# Minibinder variants against a Laroyevirus HTH DNA binding domain protein

Target, the Laroyevirus HTH DNA binding domain protein (possibly one domain of it): MPHPSDRRGFTPAQQEVIAVIKAGTQPGTPFTGTAKSIERAIGVGITLKQVENALRGLEAAACITKTWNPDRYVWNFTLSGEAAK

Starting minibinder, 77 residues: NNLSDDEMNILLNIIFDVIRLGKKNPHSLIIRAILRILKKIAEMIIEQKKEAGEEGSDLADQYQPAVKEIEKILAIA

This is the structural model for those sequences.
């Protein structure tokens, strides 16, 4: 994965994903969506595959937790660690 | 032949609709039989995505909880 020199930890795609989730998160109400809805919110300059890879990397780094929302059939995303700051 | 991503999306929405029916009618023999068939199909799709190296894709991530939702309904006595 391409970011061997990034000491702040997040690739550009990961930063855009974090920004979307932060913008959609309210106190006590996590962001809900899918990789496709995040890709749509970012718009131009990113592909669905890049969003999928960014989410996978954030989850592997324990910077995001996703839980299934059985009422909306989408994911609840919660940022944690360095991504939450 | 394998389903396209668009066909998988359509099927996923159908699966969610039948899950909703199963939640409302957990003892319907017909709905339970349909859910068992849909579970098998969803499991095949998950395996196809895994074999294609796409187990982390948006579709695979939605099919997995769909299987778990079906299992919950089928576990109702």
């Amino acid at each position: 994965m391409p970011h061997p020199s990034d000491r702040r930890g997040f690739t550009p795609a990961q930063q855009e994903v974090i920004a979307v989730i932060k913008a959609g998160t309210q106190p006590g109400t996590p962001f809900t969506g899918t990789a496709k809805s995040i890709e749509r919110a970012i718009g131009v300059g990113i592909t669905l595959k890049q969003v999928e890879n960014a989410l996978r990397g954030l989850e592997a780094a324990a910077c995001i937790t996703k839980t299934w929302n059985p009422d909306r059939y989408v994911w609840n995303f919660t940022l944690s660690g360095e991504a939450a700051k | 032949n394998n389903l396209s991503d668009d066909e998988m999306n359509i099927l996923l929405n159908i699966i969610f609709d039948v899950i909703r029916l199963g939640k409302k009618n957990p003892h319907s023999l017909i709905i339970r039989a349909i859910l068992r068939i849909l579970k098998k199909i969803a499991e095949m799709i998950i395996e196809q995505k895994k074999e294609a190296g796409e187990e982390g894709s948006d579709l695979a991530d939605q099919y997995q909880p769909a299987v778990k939702e079906i299992e919950k309904i089928l576990a109702i006595a």

The site included an aromatic patch formed by target Trp68, Tyr73 and Trp75, on strands that also carried target Lys66. Binder helices 1 and 3 met this patch, and helix 3 also reached a helical region around target Ala35 and Glu52. Every structure and binding outcome here came from computation, and none was measured.

Each mutant was made from, and compared with, the best design so far, called the baseline. All replacements were in the binder.

## 1. Phe16Tyr and Ile19Val

Consider Phe16Tyr with Ile19Val, both in helix 1. Phe16 rested against target Trp68 and Tyr73, while Ile19 only grazed the latter. Relative to the starting design, predicted affinity was lowered. No reliable bound structure emerged. The added hydroxyl may have suited the aromatic patch poorly, or valine may have been too short.

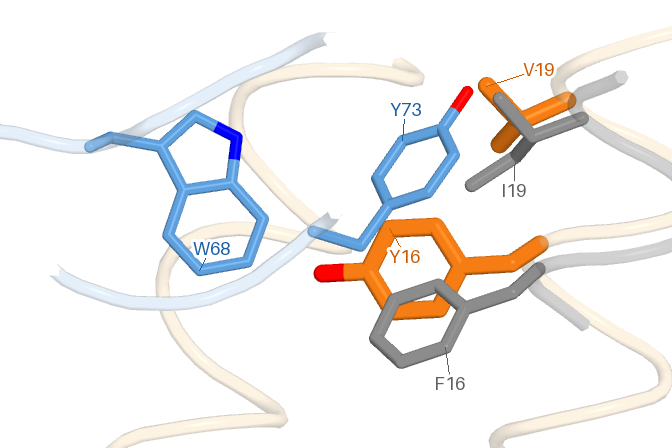
Phe16Tyr and Ile19Val, with old side chains in gray, new ones in orange, and target Trp68 and Tyr73 in blue. The close-ups each come from a single predicted structure, whose polar contacts are dashed; only those that persist from model to model count as bonds in the text.

## 2. Arg20Val and Asp58Asn

Arg20 in helix 1 leaned on target Tyr73. Asp58 in helix 3 touched target Ala35 and hydrogen-bonded to its backbone, while its own backbone bonded to target Glu52. As for Arg20Val with Asp58Asn, the binder ended up with worse predicted binding. Its placement was uncertain, and losing either arginine's reach or aspartate's charge could have been responsible.

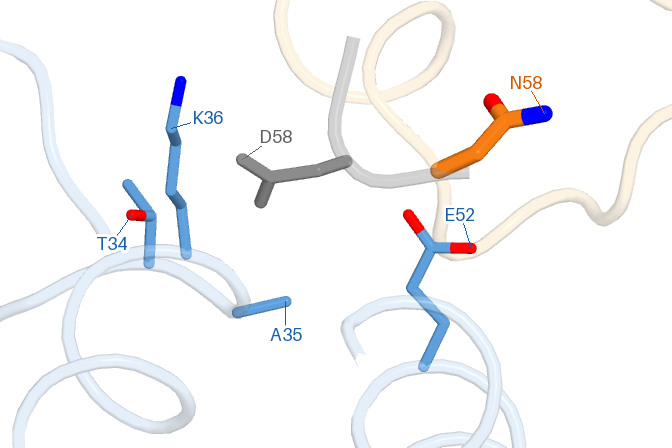
Asp58Asn, laid onto the earlier design's pose, with target Thr34, Ala35, Lys36 and Glu52.

## 3. Phe16Met and Arg20Ile

Phe16Met and Arg20Ile changed two neighbors of target Tyr73, the first also touching target Trp68. In this model, the pair appeared to leave the binder worse at binding. The new contacts could not be trusted, but both replacements removed flat groups that may have fitted well against aromatic rings.

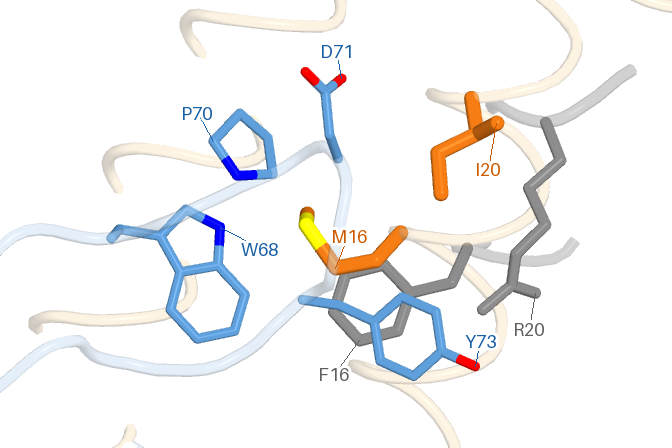
Phe16Met and Arg20Ile with target Trp68, Pro70, Asp71 and Tyr73.

## 4. Phe16Asp and Ile19Val

Phe16Asp put an acid where a ring had met target Trp68 and Tyr73, and Ile19Val shortened a marginal contact with the latter. The predicted effect on binding was detrimental. No dependable complex was obtained. Burying a carboxylate among aromatics is generally costly, though valine may have contributed.

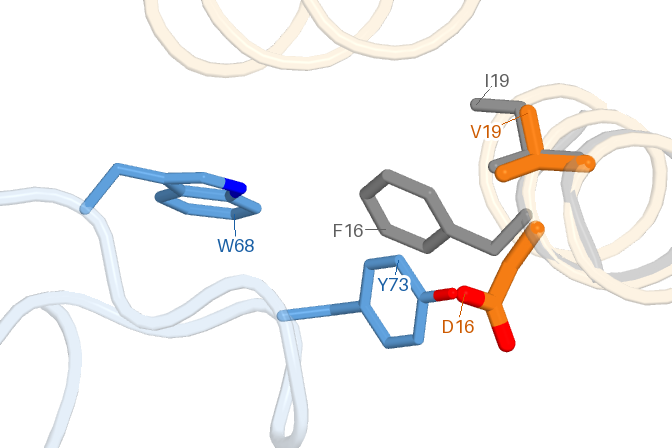
Phe16Asp and Ile19Val, laid onto the earlier design's pose, with target Trp68 and Tyr73.

## 5. Ser57Val and Asp58Lys

Loop residue Ser57 brushed target Glu52 and Arg56, and Asp58 bonded to target Ala35 and Glu52. The binder with Ser57Val and Asp58Lys was expected to bind less avidly than the baseline. Its position was unresolved. One possible cause was that lysine's side chain cannot accept a hydrogen bond from the target backbone.

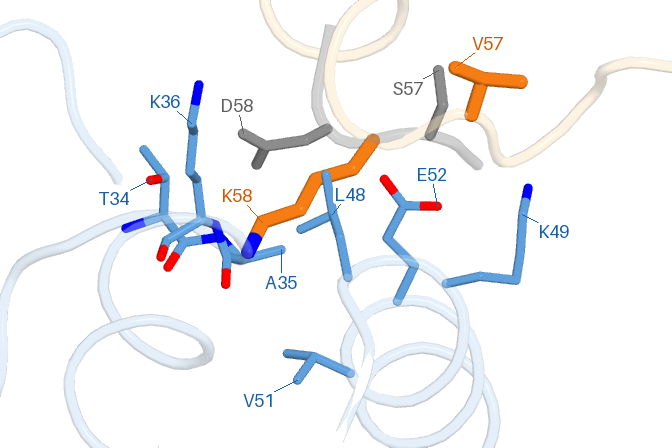
Asp58Lys and Ser57Val, laid onto the earlier design's pose, with target residues including Ala35, Lys36 and Glu52.

## 6. Ser57Tyr

Ser57Tyr enlarged the loop residue that lightly touched target Glu52 and Arg56. Taken alone, it gave a mutant predicted to bind less tightly than the baseline. With no credible bound structure, contacts did not explain the loss, although the loop may have lacked room for a ring. The starting design remained the baseline.

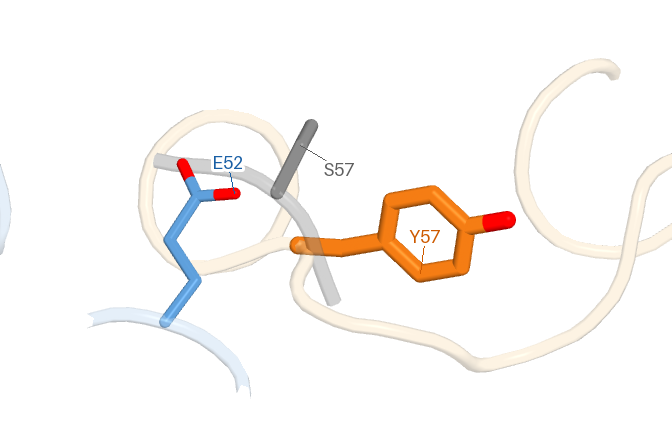
Ser57Tyr beside target Glu52.

## 7. Ile19Leu

Consider Ile19Leu, at a helix 1 position that scarcely reached target Tyr73. Relative to the baseline, predicted affinity was greatly raised. Leu19 settled against that tyrosine, and binder Glu69 gained a hydrogen bond to target Trp68. Moving the side chain's branch farther from the backbone probably improved the fit, and leucine also tends to favor helices. This mutant became the baseline.

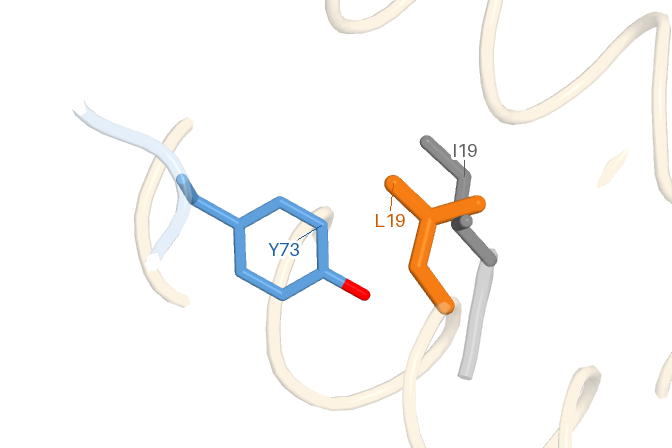
Ile19Leu beside target Tyr73.

## 8. Phe16Glu and Pro65Ala

Phe16 lay against target Trp68 and Tyr73, and Pro65 in helix 3 against target Trp68 and Trp75. As for Phe16Glu with Pro65Ala, the binder ended up binding far worse in the prediction. It could not be placed reliably. Both replacements removed nonpolar surface facing the aromatic patch, so either could have been to blame.

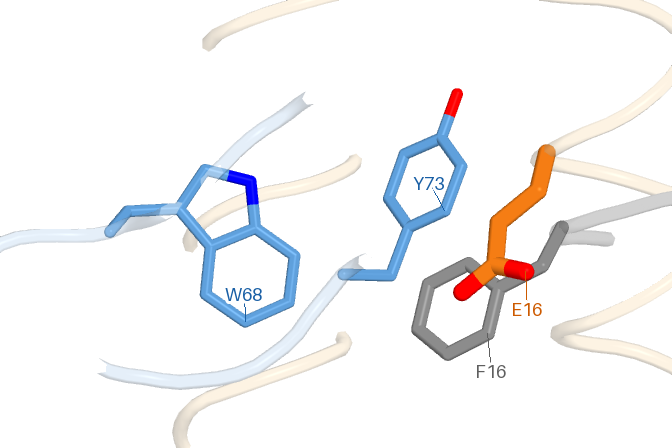
Phe16Glu with target Trp68 and Tyr73.

## 9. Phe16Ala

Phe16Ala removed the ring that contacted target Trp68 and Tyr73. In this model, it appeared to leave the binder much worse at binding, and no clear binding arrangement remained. Because this lone replacement added no charge and alanine suits helices, the missing ring was the likely cause.

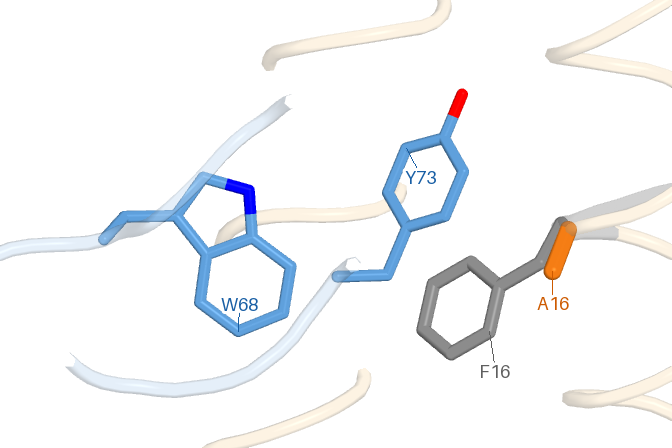
Phe16Ala, laid onto the earlier design's pose, with target Trp68 and Tyr73.

## 10. Phe16Val and Glu69Leu

Phe16Val and Glu69Leu altered two partners of target Trp68: Phe16 touched it and target Tyr73, while Glu69 in helix 3 lay against it and hydrogen-bonded to it. The computed effect on binding was strongly detrimental. The interface was poorly defined. Valine's smaller surface and leucine's inability to form that bond could each have mattered.

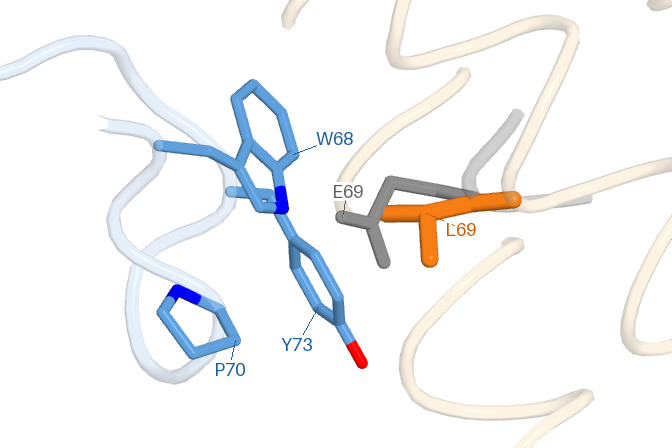
Glu69Leu with target Trp68, Pro70 and Tyr73.

## 11. Asp61Glu and Gln62Arg

In helix 3, Asp61 formed a salt bridge with target Lys66 and both touched and hydrogen-bonded to target Trp75. Gln62 rested on target Thr34. The binder with Asp61Glu and Gln62Arg was expected to bind about as avidly as the baseline. Glu61 kept only the salt bridge, and Arg62 still met target Thr34, which apparently sufficed. The pair was not carried forward.

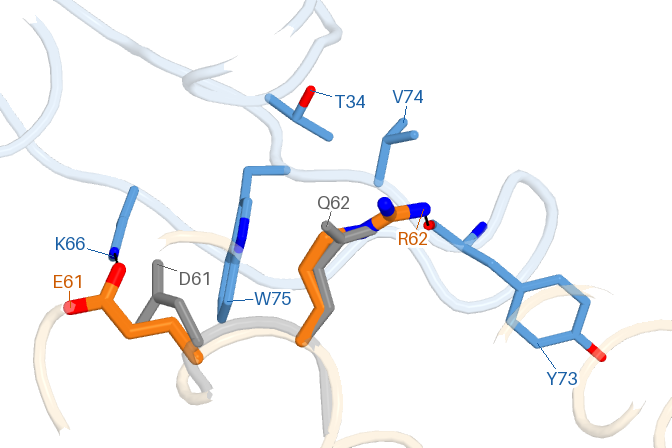
Gln62Arg and Asp61Glu with target residues including Thr34, Lys66 and Trp75.

## 12. Leu11Ile

Leu11Ile changed a helix 1 residue that had no lasting contact with the target. Taken alone, it gave a mutant predicted to bind about as tightly as the baseline. Ile11 made no consistent contact either, which probably explained why this conservative replacement was tolerated. Leu11 was retained.

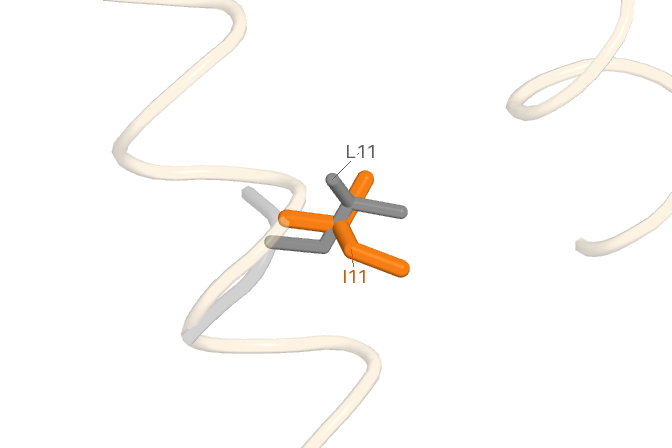
Leu11Ile, with no target residue close enough to be drawn.

## 13. Arg20Ile and Ser57Arg

Consider Arg20Ile with Ser57Arg. Arg20 lay along target Tyr73, and Ser57 just reached target Glu52. Relative to the baseline, predicted affinity was sharply lowered. No trustworthy complex was available to show why. Isoleucine may have covered the tyrosine poorly, or arginine may have crowded the binder's loop.

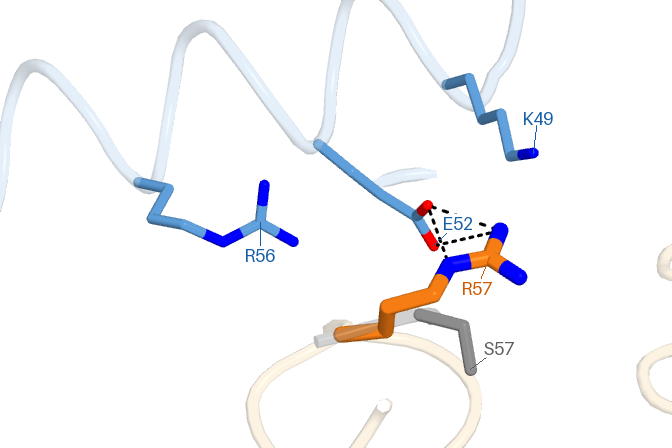
Ser57Arg with target Lys49, Glu52 and Arg56.

## 14. Leu11Ile and Asp58Glu

Leu11 made no regular target contact, whereas Asp58 hydrogen-bonded to target Ala35 and Glu52. As for Leu11Ile with Asp58Glu, the binder ended up with far worse predicted binding.

Glu58 bonded to target Thr34 and the backbone of target Ala35 and Lys36, but brought its negative charge near target Glu52. Binder Lys23 traded a hydrogen bond to target Tyr73 for a salt bridge with target Asp71. Binder Asp61 exchanged packing against target Trp75 for a backbone hydrogen bond, and binder Gln62 left target Thr34. Since Leu11Ile alone was neutral, the longer acid was the likely cause, perhaps through repulsion and disturbed packing.

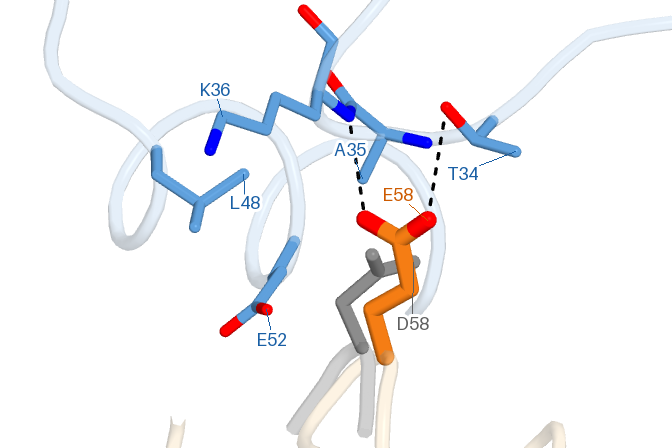
Asp58Glu with target Thr34, Ala35, Lys36, Leu48 and Glu52.

## 15. Asp58Tyr and Gln62Met

Asp58Tyr removed the acid bonded to the backbone of target Ala35, and Gln62Met changed the residue resting on target Thr34. In this model, the pair appeared to leave the binder better at binding.

Tyr58 spread across target Thr34, Ala35, Lys36, Leu48 and Glu52, keeping its backbone bond to the last. Met62 touched target Thr34 and Trp68. Binder Glu69 gained contact with target Tyr73, while binder Lys23 lost its hydrogen bond to that residue. Broader packing plausibly outweighed the lost bonds, though this mutant did not separate the replacements. Both entered the baseline.

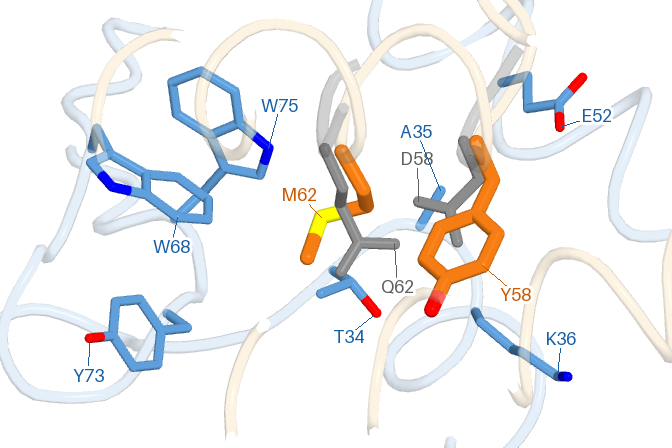
Asp58Tyr and Gln62Met with target residues including Thr34, Ala35, Lys36, Glu52 and Trp68.

## 16. Arg20Gln and Lys23Phe

Arg20Gln and Lys23Phe removed two positive charges from helix 1, where Arg20 touched target Tyr73 and Lys23 hydrogen-bonded to the backbone of target Pro70. The predicted effect on binding was severely detrimental. Gln20 still lay against target Tyr73, but Phe23 only skimmed it and binder Glu69 no longer rested on it. Losing the bond to the target loop was a plausible cause, though the change at position 20 could not be excluded.

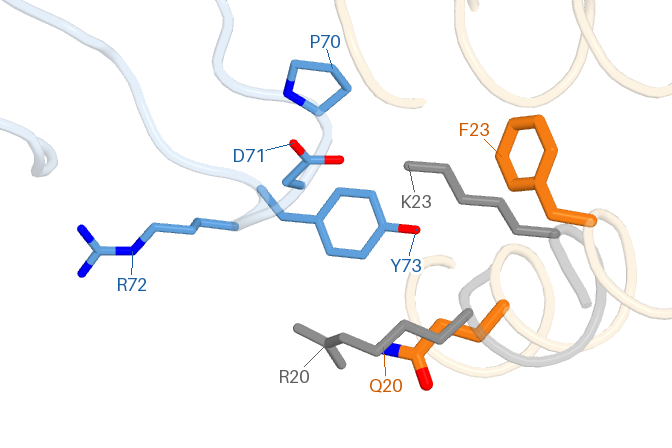
Lys23Phe and Arg20Gln with target Pro70, Asp71, Arg72 and Tyr73.

## 17. Asn9Asp and Asp61Glu

Asn9 in helix 1 made glancing contact with target Lys36, and Asp61 engaged target Lys66 and Trp75. The binder with Asn9Asp and Asp61Glu was expected to bind more avidly than the baseline. Asp9 formed a salt bridge with target Lys36, while Glu61 kept the bridge to target Lys66 but lost the tryptophan contacts. The new charge pair was the likelier source of the gain. Both replacements were carried forward.

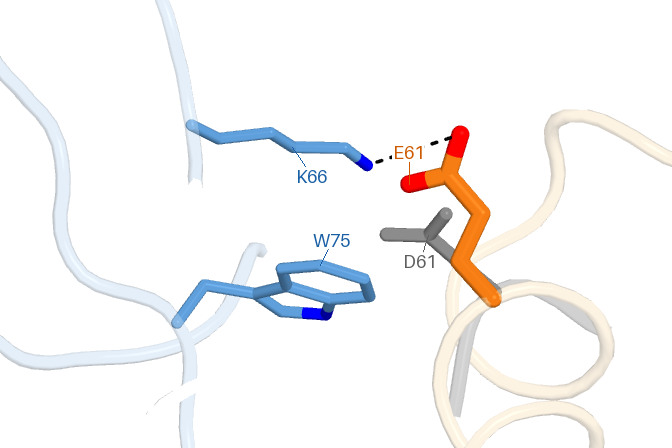
Asp61Glu with target Lys66 and Trp75.

## 18. Tyr58Glu

Tyr58Glu replaced the ring lying across target Thr34, Ala35, Lys36, Leu48 and Glu52. Taken alone, it gave a mutant predicted to bind far less tightly than the baseline. Glu58 hydrogen-bonded to the backbone of target Ala35 and Lys36 but no longer packed against target Lys36 or Leu48. Binder Met62 gained contact with target Trp75. As in mutant 14, extra hydrogen bonds did not rescue glutamate, and here they probably could not replace the ring's packing. Tyr58 stayed.

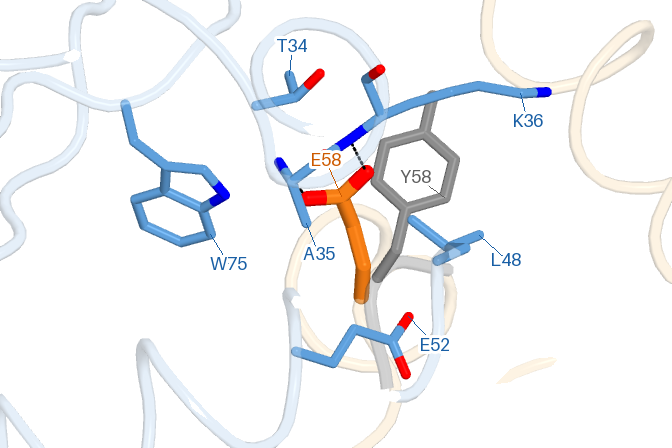
Tyr58Glu with target Thr34, Ala35, Lys36, Leu48, Glu52 and Trp75.

## 19. Glu61Asp

Consider Glu61Asp, which shortened the acid paired with target Lys66. Relative to the baseline, predicted affinity was neither appreciably raised nor lowered. Asp61 kept the salt bridge and regained its packing and hydrogen bond with target Trp75. Either acid therefore seemed adequate, which pointed to Asn9Asp as the useful replacement in mutant 17. Glu61 was retained.

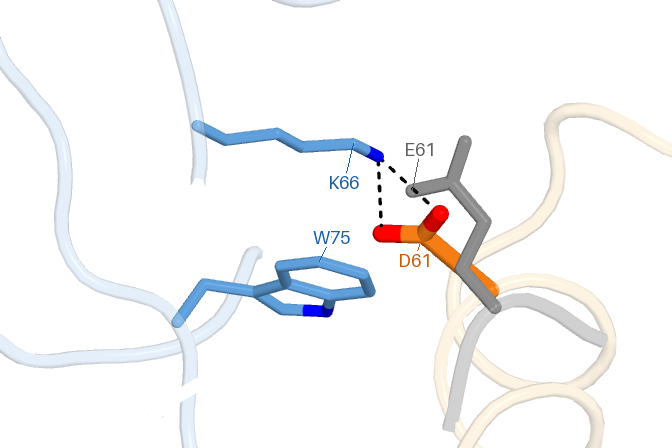
Glu61Asp with target Lys66 and Trp75.

## The best design and what the target favored

Mutant 17 was the best design overall, with far better predicted binding than the start. It carried Asn9Asp, Ile19Leu, Asp58Tyr, Asp61Glu and Gln62Met.

Final sequence: NNLSDDEMDILLNIIFDVLRLGKKNPHSLIIRAILRILKKIAEMIIEQKKEAGEEGSYLAEMYQPAVKEIEKILAIA

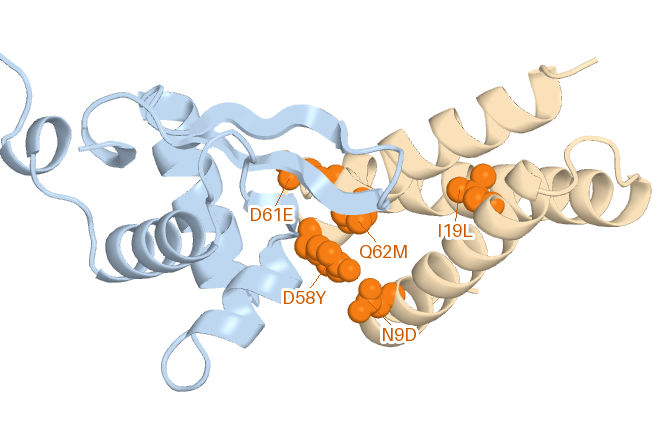
The whole final complex, with the target in pale blue, the binder in pale orange and side chains that differ from the start as orange spheres.

The predictions favored close nonpolar packing against the target's aromatic patch. The clearest cases were binder Phe16 against target Trp68 and Tyr73, and binder Leu19 against target Tyr73. Binder Arg20, Met62 and Pro65 added packing, and binder Lys23 and Glu69 supplied hydrogen bonds, although none of these was changed alone.

At the target's helical region, the predictions favored the broad ring of binder Tyr58. They also favored an acid at binder position 9, facing target Lys36, and accepted either acid at position 61, facing target Lys66.

The predictions argued against replacing binder Phe16, putting glutamate at position 58 or adding bulk at loop position 57. With less certainty, they also argued against giving up binder Arg20 or Lys23. Extra hydrogen bonds did not improve predicted binding when they came at the cost of packing or brought like charges together.